# Tuning an antibody Fv against electron transfer flavoprotein subunit beta

## The starting design

The binder is an antibody Fv with heavy and light variable domains, and the target is electron transfer flavoprotein subunit beta.

Target sequence: MTLTEIRNVVIRRMTTQTAIAQDAVDYPNGPVFDPSGRKIWARLTDIPGQAGANEIGAGPTVHRTGVLIIQLFVPVGSGTLQLTQAADKLTQLFEFQDDGALSYFAVSAIPAGETDGWSQLNLQIPYRAL

Starting design: VH: QVQLVQSGAEVKKPGSSVKVSCEASGVIISNYYFSWVRQAPGQGLEWMGGIFLSRDRINYAQKFQGRVTITADGLTSTVYMELSRLRSEDTAVYFCARGGGSVFLSPHSFDIWGQGTMVTVSA VL: DIQMTQSPSSLSASVGDRVTITCRASQSVLQRLNWYQQKPGKAPSLLIFSATSLLSGVPSRFSGSGSGTDFTLTISSLQPEDFATYYCQQFWLESLTFGQGTKVEIK

This is the structural model for those sequences.
Amino acid sequence: MTLTEIRNVVIRRMTTQTAIAQDAVDYPNGPVFDPSGRKIWARLTDIPGQAGANEIGAGPTVHRTGVLIIQLFVPVGSGTLQLTQAADKLTQLFEFQDDGALSYFAVSAIPAGETDGWSQLNLQIPYRAL
Amino acid sequence: QVQLVQSGAEVKKPGSSVKVSCEASGVIISNYYFSWVRQAPGQGLEWMGGIFLSRDRINYAQKFQGRVTITADGLTSTVYMELSRLRSEDTAVYFCARGGGSVFLSPHSFDIWGQGTMVTVSA
Amino acid sequence: DIQMTQSPSSLSASVGDRVTITCRASQSVLQRLNWYQQKPGKAPSLLIFSATSLLSGVPSRFSGSGSGTDFTLTISSLQPEDFATYYCQQFWLESLTFGQGTKVEIK
Repeated sequence: MTLTEIRNVVIRRMTTQTAIAQDAVDYPNGPVFDPSGRKIWARLTDIPGQAGANEIGAGPTVHRTGVLIIQLFVPVGSGTLQLTQAADKLTQLFEFQDDGALSYFAVSAIPAGETDGWSQLNLQIPYRAL
Repeated sequence: QVQLVQSGAEVKKPGSSVKVSCEASGVIISNYYFSWVRQAPGQGLEWMGGIFLSRDRINYAQKFQGRVTITADGLTSTVYMELSRLRSEDTAVYFCARGGGSVFLSPHSFDIWGQGTMVTVSA
Repeated sequence: DIQMTQSPSSLSASVGDRVTITCRASQSVLQRLNWYQQKPGKAPSLLIFSATSLLSGVPSRFSGSGSGTDFTLTISSLQPEDFATYYCQQFWLESLTFGQGTKVEIK
């Protein structure tokens, strides 16, 4: 798969999510996004090849690997329920799923502290494209 | 609470197969990743493979590909590992382990372990 | 496969010592690394998951750090029950590997 194909497949899958409002997702290089006043929002980032490209198996076949990061944000002081419910749904959407030649693997949820009034949770979703 | 109870110790001859069972209580096994990890006497831990039944995923360590088969039976809440063409170097304790099922604890972070099953391969 | 190399292979320490164990991956695994403790004749016990997160019920003297290829398990003040073998384990994709282990012995 090309980088463009990977991007399109990943974004298409993310657009099917039901964890949060559709206009609460900040897509890469999308329209200007303003999170003000929201109870929960997300930012999608794709890091192709950043985790070290792995060639699995011998021979001429080359794999592209990367990590999809979904950053989840709630206002500081909101508790954790909204974050975990959204994270559960996004994990169900991606973890161990396949989109043709693109496979997703185990999701890792990493607390990322508080910044500018937002409490943040990062979902790391490694993928392999054949 | 959640408990993994493995089948008893086995003594096998070279060239044969062994099938070890891991019965889970207090959990719906299809909702979790289950793994098999072995440890030869005086040696470290070695991952063999695992199964995530509800995700239709079975994966094996390359070293054991073609010799190991991992299966699960949701009705009996039991996970199995079968290792074929046994050699003396397959003498080890075999553990089953369950990965996490929360948003924070990955399916590949093993927080529940069986007691281990000693398999001895000798002529 | 991603090779995981622990240092040291063994160490001797006294109660109250600060103990540091390192784990190096042959390629980046981000923070997708676990630490386990194993006492003789027992199954491993999970201590640290995702490089830095302490499992509930594990004493706060245990801490994990690192990302990418270099990881550290620290015991701030060694206790009698901490004499054991420690393993790191990566979970980058679907092929998991353990380090060779670090035995912590009483001095």

Every structure and binding effect here is computed from modelled interfaces, not measured. Numbering runs sequentially along each chain, rather than by an antibody scheme.

Heavy Phe52, Arg55, Arg57, Pro107 and His108 gather around target Phe96, with Arg57 also forming a salt bridge to target Asp98. Heavy Val103 and Phe104 lie between a target helix, carrying Thr84 and Ala87, and the strand carrying Ala109. The light chain covers target Phe105, Ser108 and Pro126, and light Glu94 pairs with target Arg128. Each variant is built on the best design so far, called the working design.

## CDR-L1 and the heavy-chain loops

Light glutamine 31 to tyrosine versus the working design: predicted to bind much more weakly. Gln31 only grazes target Ile110 and Gln124, yet with tyrosine the complex has no reliable pose. Such faint contacts do not explain the loss, though the ring may be hard to accommodate.

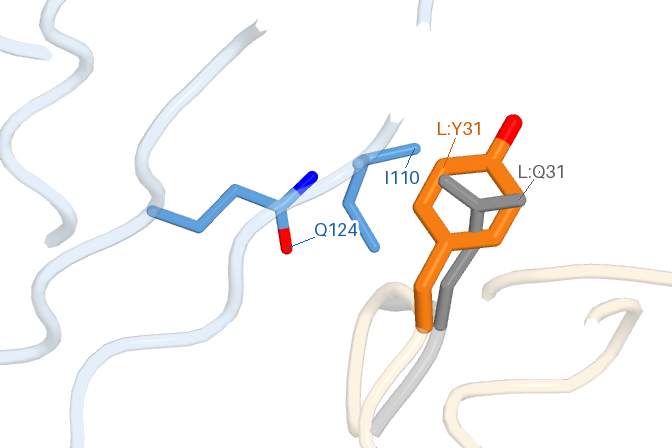
Light glutamine 31 to tyrosine, overlaid on the earlier pose near target Ile110 and Gln124, with the old side chain gray, the new one orange and target residues blue. Only one of the repeated predictions is pictured each time, with dashes for its possible hydrogen bonds; only those that persist from model to model count as bonds in the text.

Swapped into the working design, heavy arginine 55 to glycine is predicted to impair binding severely. Arg55, in CDR-H2, hydrogen-bonds to the backbone of target Gln92 and rests against target Phe96. Glycine has no side chain for either job, and the variant's placement on the target becomes uncertain.

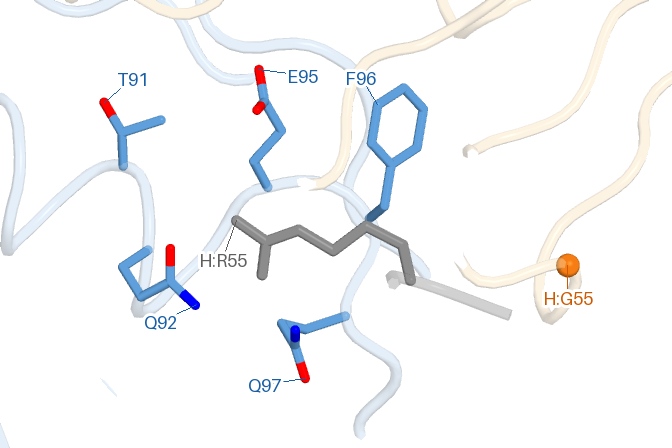
Heavy arginine 55 to glycine, overlaid on the earlier pose near target Gln92 and Phe96.

The heavy phenylalanine 104 to alanine substitution is roughly neutral for predicted affinity. This CDR-H3 ring touches target Thr84, Ala109, Pro111 and Leu121, whereas alanine keeps no consistent contact. Heavy Arg57 meanwhile gains a hydrogen bond to the backbone of target Gln97. Either that compensates, or the ring contributes less than its footprint suggests.

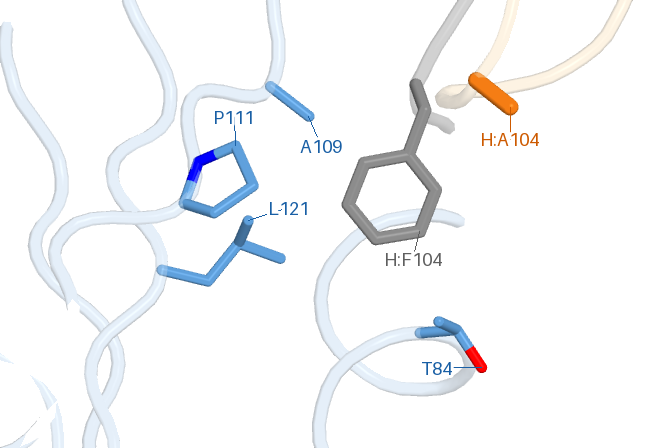
Heavy phenylalanine 104 to alanine, with target Thr84, Ala109, Pro111 and Leu121.

Heavy glutamine in place of phenylalanine 52 gives weaker predicted binding than the working design. Phe52, in CDR-H2, lies against target Phe96, which glutamine only brushes. A flexible polar amide is probably a poor replacement for an aromatic face here.

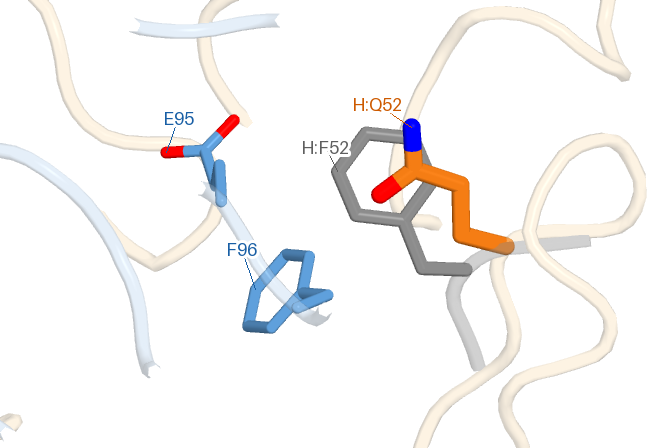
Heavy phenylalanine 52 to glutamine, with target Glu95 and Phe96.

Introducing heavy valine 103 to lysine impairs modelled binding. Valine sits against target Ala87 and Ala109. Lysine instead touches target Thr84 and forms a salt bridge with target Asp88. Heavy Pro107 picks up target Ala106, while heavy Phe104 loses target Pro111. The new charge pair apparently does not repay the loss of compact nonpolar packing.

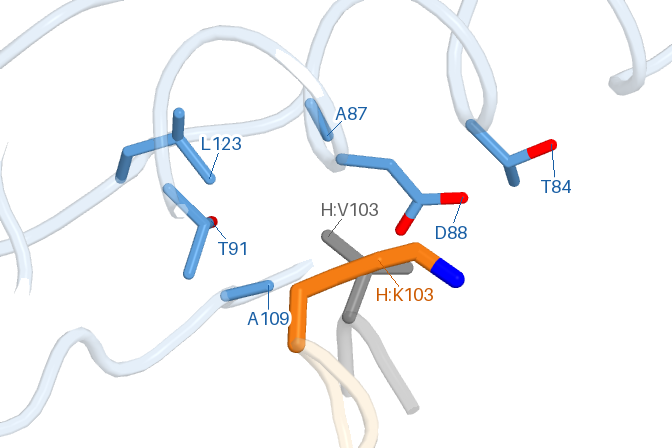
Heavy valine 103 to lysine, with target Thr84, Ala87, Asp88 and Ala109.

The heavy arginine 55 to phenylalanine substitution sharply reduces predicted affinity. No dependable pose emerges. A ring could in principle pack on target Phe96, but it cannot donate arginine's hydrogen bond to the target Gln92 backbone. Together with the glycine result, this suggests that the position needs polar reach as well as size.

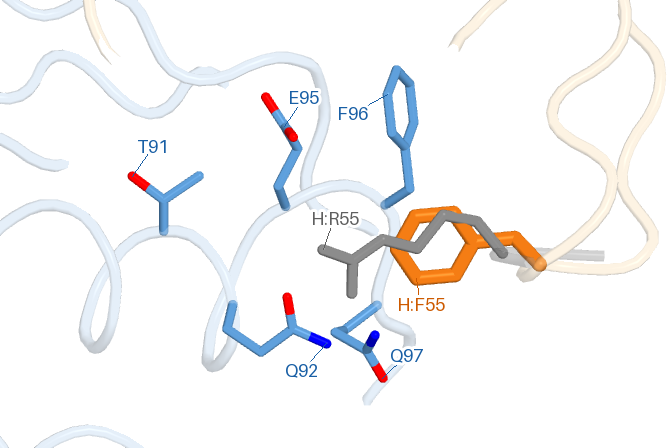
Heavy arginine 55 to phenylalanine, overlaid on the earlier pose near target Gln92 and Phe96.

Heavy proline 107 to glycine versus the working design: stronger predicted binding. Proline, in CDR-H3, packs against target Glu95 and Phe96, while glycine makes a backbone hydrogen bond to Glu95. Glycine has the backbone NH that proline lacks and allows more conformations, which may let the loop settle better.

The neighbours adjust too. Heavy Tyr33 reaches target Phe96, heavy Arg55 touches target Gln97, and heavy Arg57 bonds to the Gln97 backbone. Heavy Phe104 loses target Pro111, and light Trp92 loses target Pro126. This variant becomes the working design.

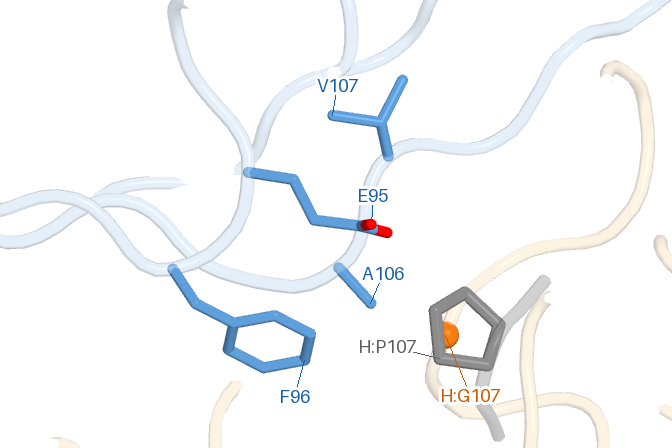
Heavy proline 107 to glycine, with target Glu95, Phe96, Ala106 and Val107.

## The light chain along the target's strands

Swapped into the updated working design, light glutamine 31 to tyrosine is predicted to weaken binding greatly. In this background Gln31 hydrogen-bonds to target Gln124. Tyrosine gives up that bond and leans on target Ile110. With a large loss in both backgrounds, the site appears to prefer a slim amide to a bulky ring.

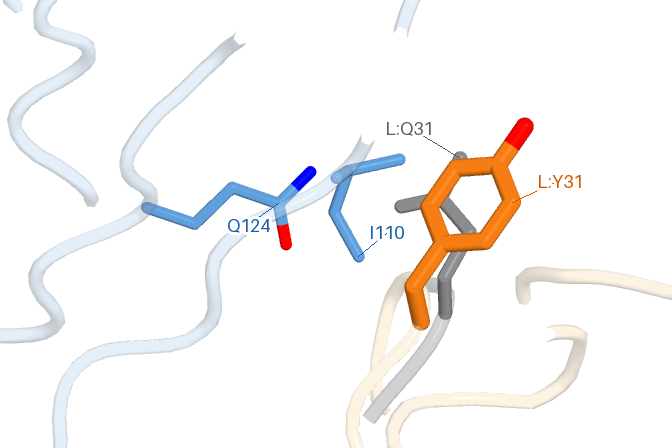
Light glutamine 31 to tyrosine, with target Ile110 and Gln124.

The light arginine 32 to asparagine substitution enhances predicted affinity. Arginine, in CDR-L1, hydrogen-bonds to target Ser108 and the backbones of target Ala106 and Gln124, and it touches target Pro126. Asparagine keeps only the Ser108 bond.

However, light Ser50 now also bonds to target Ser108, light Phe91 meets target Ala106, and light Trp92 regains target Pro126. The shorter, neutral side chain may let these neighbours approach. Heavy Arg57 loses its bond to the target Phe96 backbone and its contact with target Phe105. Asn32 joins heavy Gly107 in the working design.

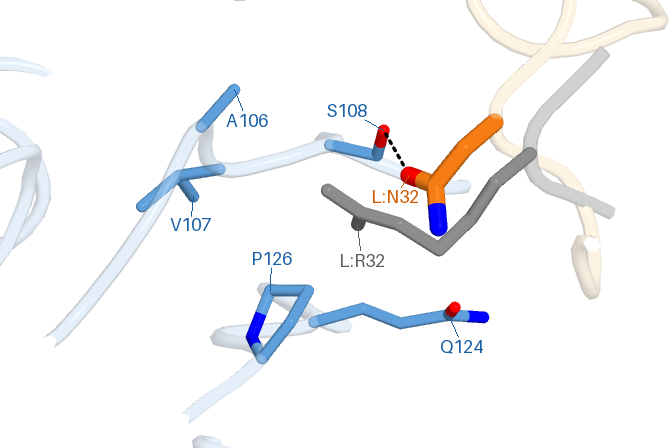
Light arginine 32 to asparagine, with target Ala106, Ser108, Gln124 and Pro126.

Light glutamate 94 to tryptophan, set against the working design, is far weaker in the prediction. Glu94, in CDR-L3, lies on target Phe105 and forms a salt bridge with target Arg128. With tryptophan, the binder cannot be placed with confidence. Lost charge pairing and added bulk are both plausible causes.

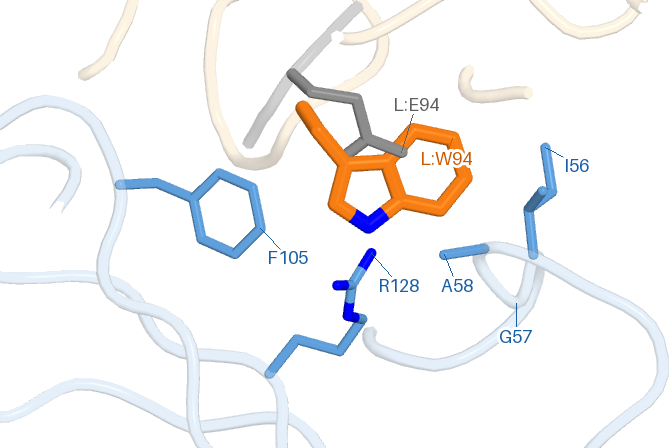
Light glutamate 94 to tryptophan, with target Phe105 and Arg128.

Changing light leucine 93 to methionine leaves expected binding essentially unaltered. Leucine contacts target Phe105. Methionine keeps that contact and extends to target Thr65, Pro126 and Tyr127. Either nonpolar side chain seems adequate, and the wider reach brings no clear benefit, so leucine stays.

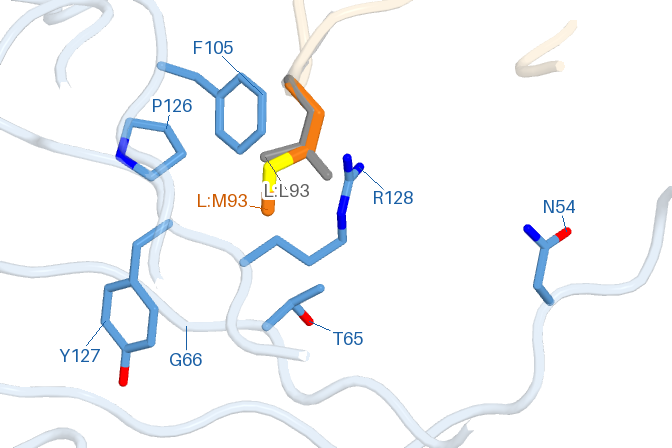
Light leucine 93 to methionine, with target Thr65, Phe105, Pro126 and Tyr127.

## The heavy chain around target Phe96 and the helix

The heavy histidine 108 to leucine substitution is about neutral with respect to computed affinity. Both side chains fit against target Phe96 and Ala106, suggesting that this CDR-H3 position mainly fills space. Light Leu93 gains target Pro126, while light Ser50 loses its bond to target Ser108. Histidine is retained.

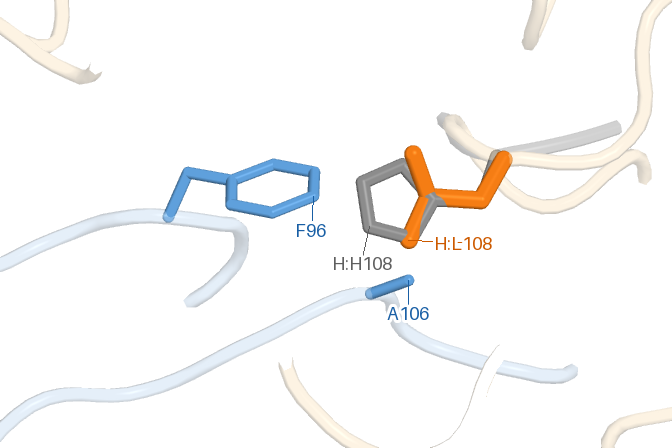
Heavy histidine 108 to leucine, with target Phe96 and Ala106.

Heavy arginine 57 to alanine versus the working design: much weaker predicted binding. Arg57, in CDR-H2, packs on target Phe96, bonds to the backbones of target Gln97 and Tyr104, and pairs with target Asp98. Alanine barely reaches Phe96. The pose shifts, and even light Ser50 loses its bond to target Ser108, so this arginine probably helps hold the whole Fv in position.

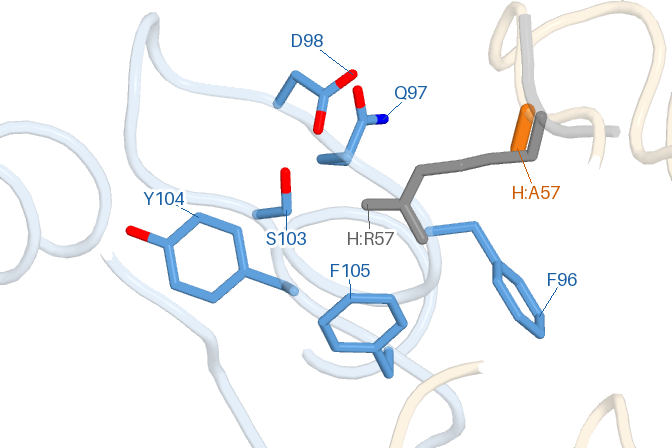
Heavy arginine 57 to alanine, with target Phe96, Gln97, Asp98 and Tyr104.

Placed in the working design, heavy phenylalanine 104 to leucine boosts predicted binding. Phenylalanine here touches target Thr84, Ala87, Ala109 and Leu121. Leucine keeps Thr84 and Ala109, and its backbone hydrogen-bonds to target Asp88. Since alanine was neutral in the starting background, a medium-sized side chain may strike a balance, retaining some packing while letting the backbone approach the helix. Leu104 is carried forward.

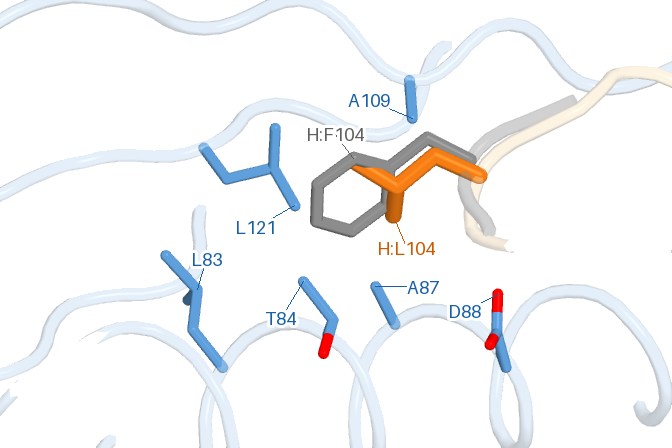
Heavy phenylalanine 104 to leucine, with target Thr84, Ala87, Asp88, Ala109 and Leu121.

## What this target wants from a binder

The best design combines heavy proline 107 to glycine, light arginine 32 to asparagine and heavy phenylalanine 104 to leucine. It is predicted to bind far better than the starting design, with a confidently modelled interface.

Final design: VH: QVQLVQSGAEVKKPGSSVKVSCEASGVIISNYYFSWVRQAPGQGLEWMGGIFLSRDRINYAQKFQGRVTITADGLTSTVYMELSRLRSEDTAVYFCARGGGSVLLSGHSFDIWGQGTMVTVSA VL: DIQMTQSPSSLSASVGDRVTITCRASQSVLQNLNWYQQKPGKAPSLLIFSATSLLSGVPSRFSGSGSGTDFTLTISSLQPEDFATYYCQQFWLESLTFGQGTKVEIK

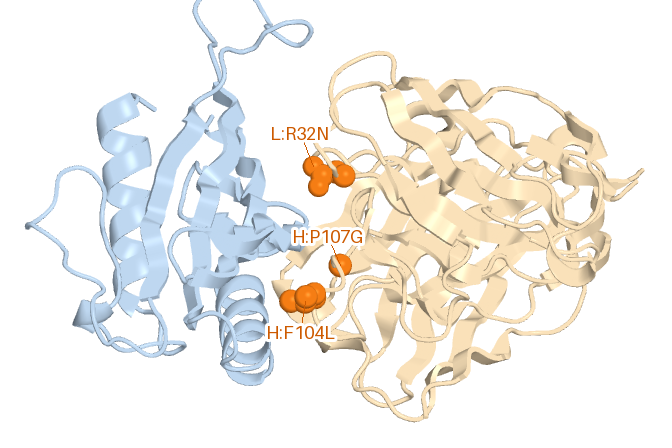
The whole final complex, with the target pale blue, the binder pale orange and side chains that differ from the start shown as orange spheres.

The predictions favor surrounding target Phe96 with an aromatic ring at heavy 52 and arginines at heavy 55 and 57, which also bond to nearby target backbone. They favor keeping both salt bridges, heavy Arg57 to target Asp98 and light Glu94 to target Arg128.

In CDR-H3, the models prefer compact nonpolar side chains at heavy 103 and 104 and glycine at heavy 107. In CDR-L1, they prefer neutral amides, with light Gln31 facing target Gln124 and light Asn32 facing target Ser108. Light 93 accepts leucine or methionine, and heavy 108 accepts histidine or leucine.

The predictions argue against stripping either CDR-H2 arginine, putting large rings at heavy 55, light 31 or light 94, or placing glutamine at heavy 52 or lysine at heavy 103. Extra contacts from one side chain are no guarantee of better predicted binding: each retained substitution is smaller than the residue it replaces, and comes with new backbone hydrogen bonds or new contacts by its neighbours.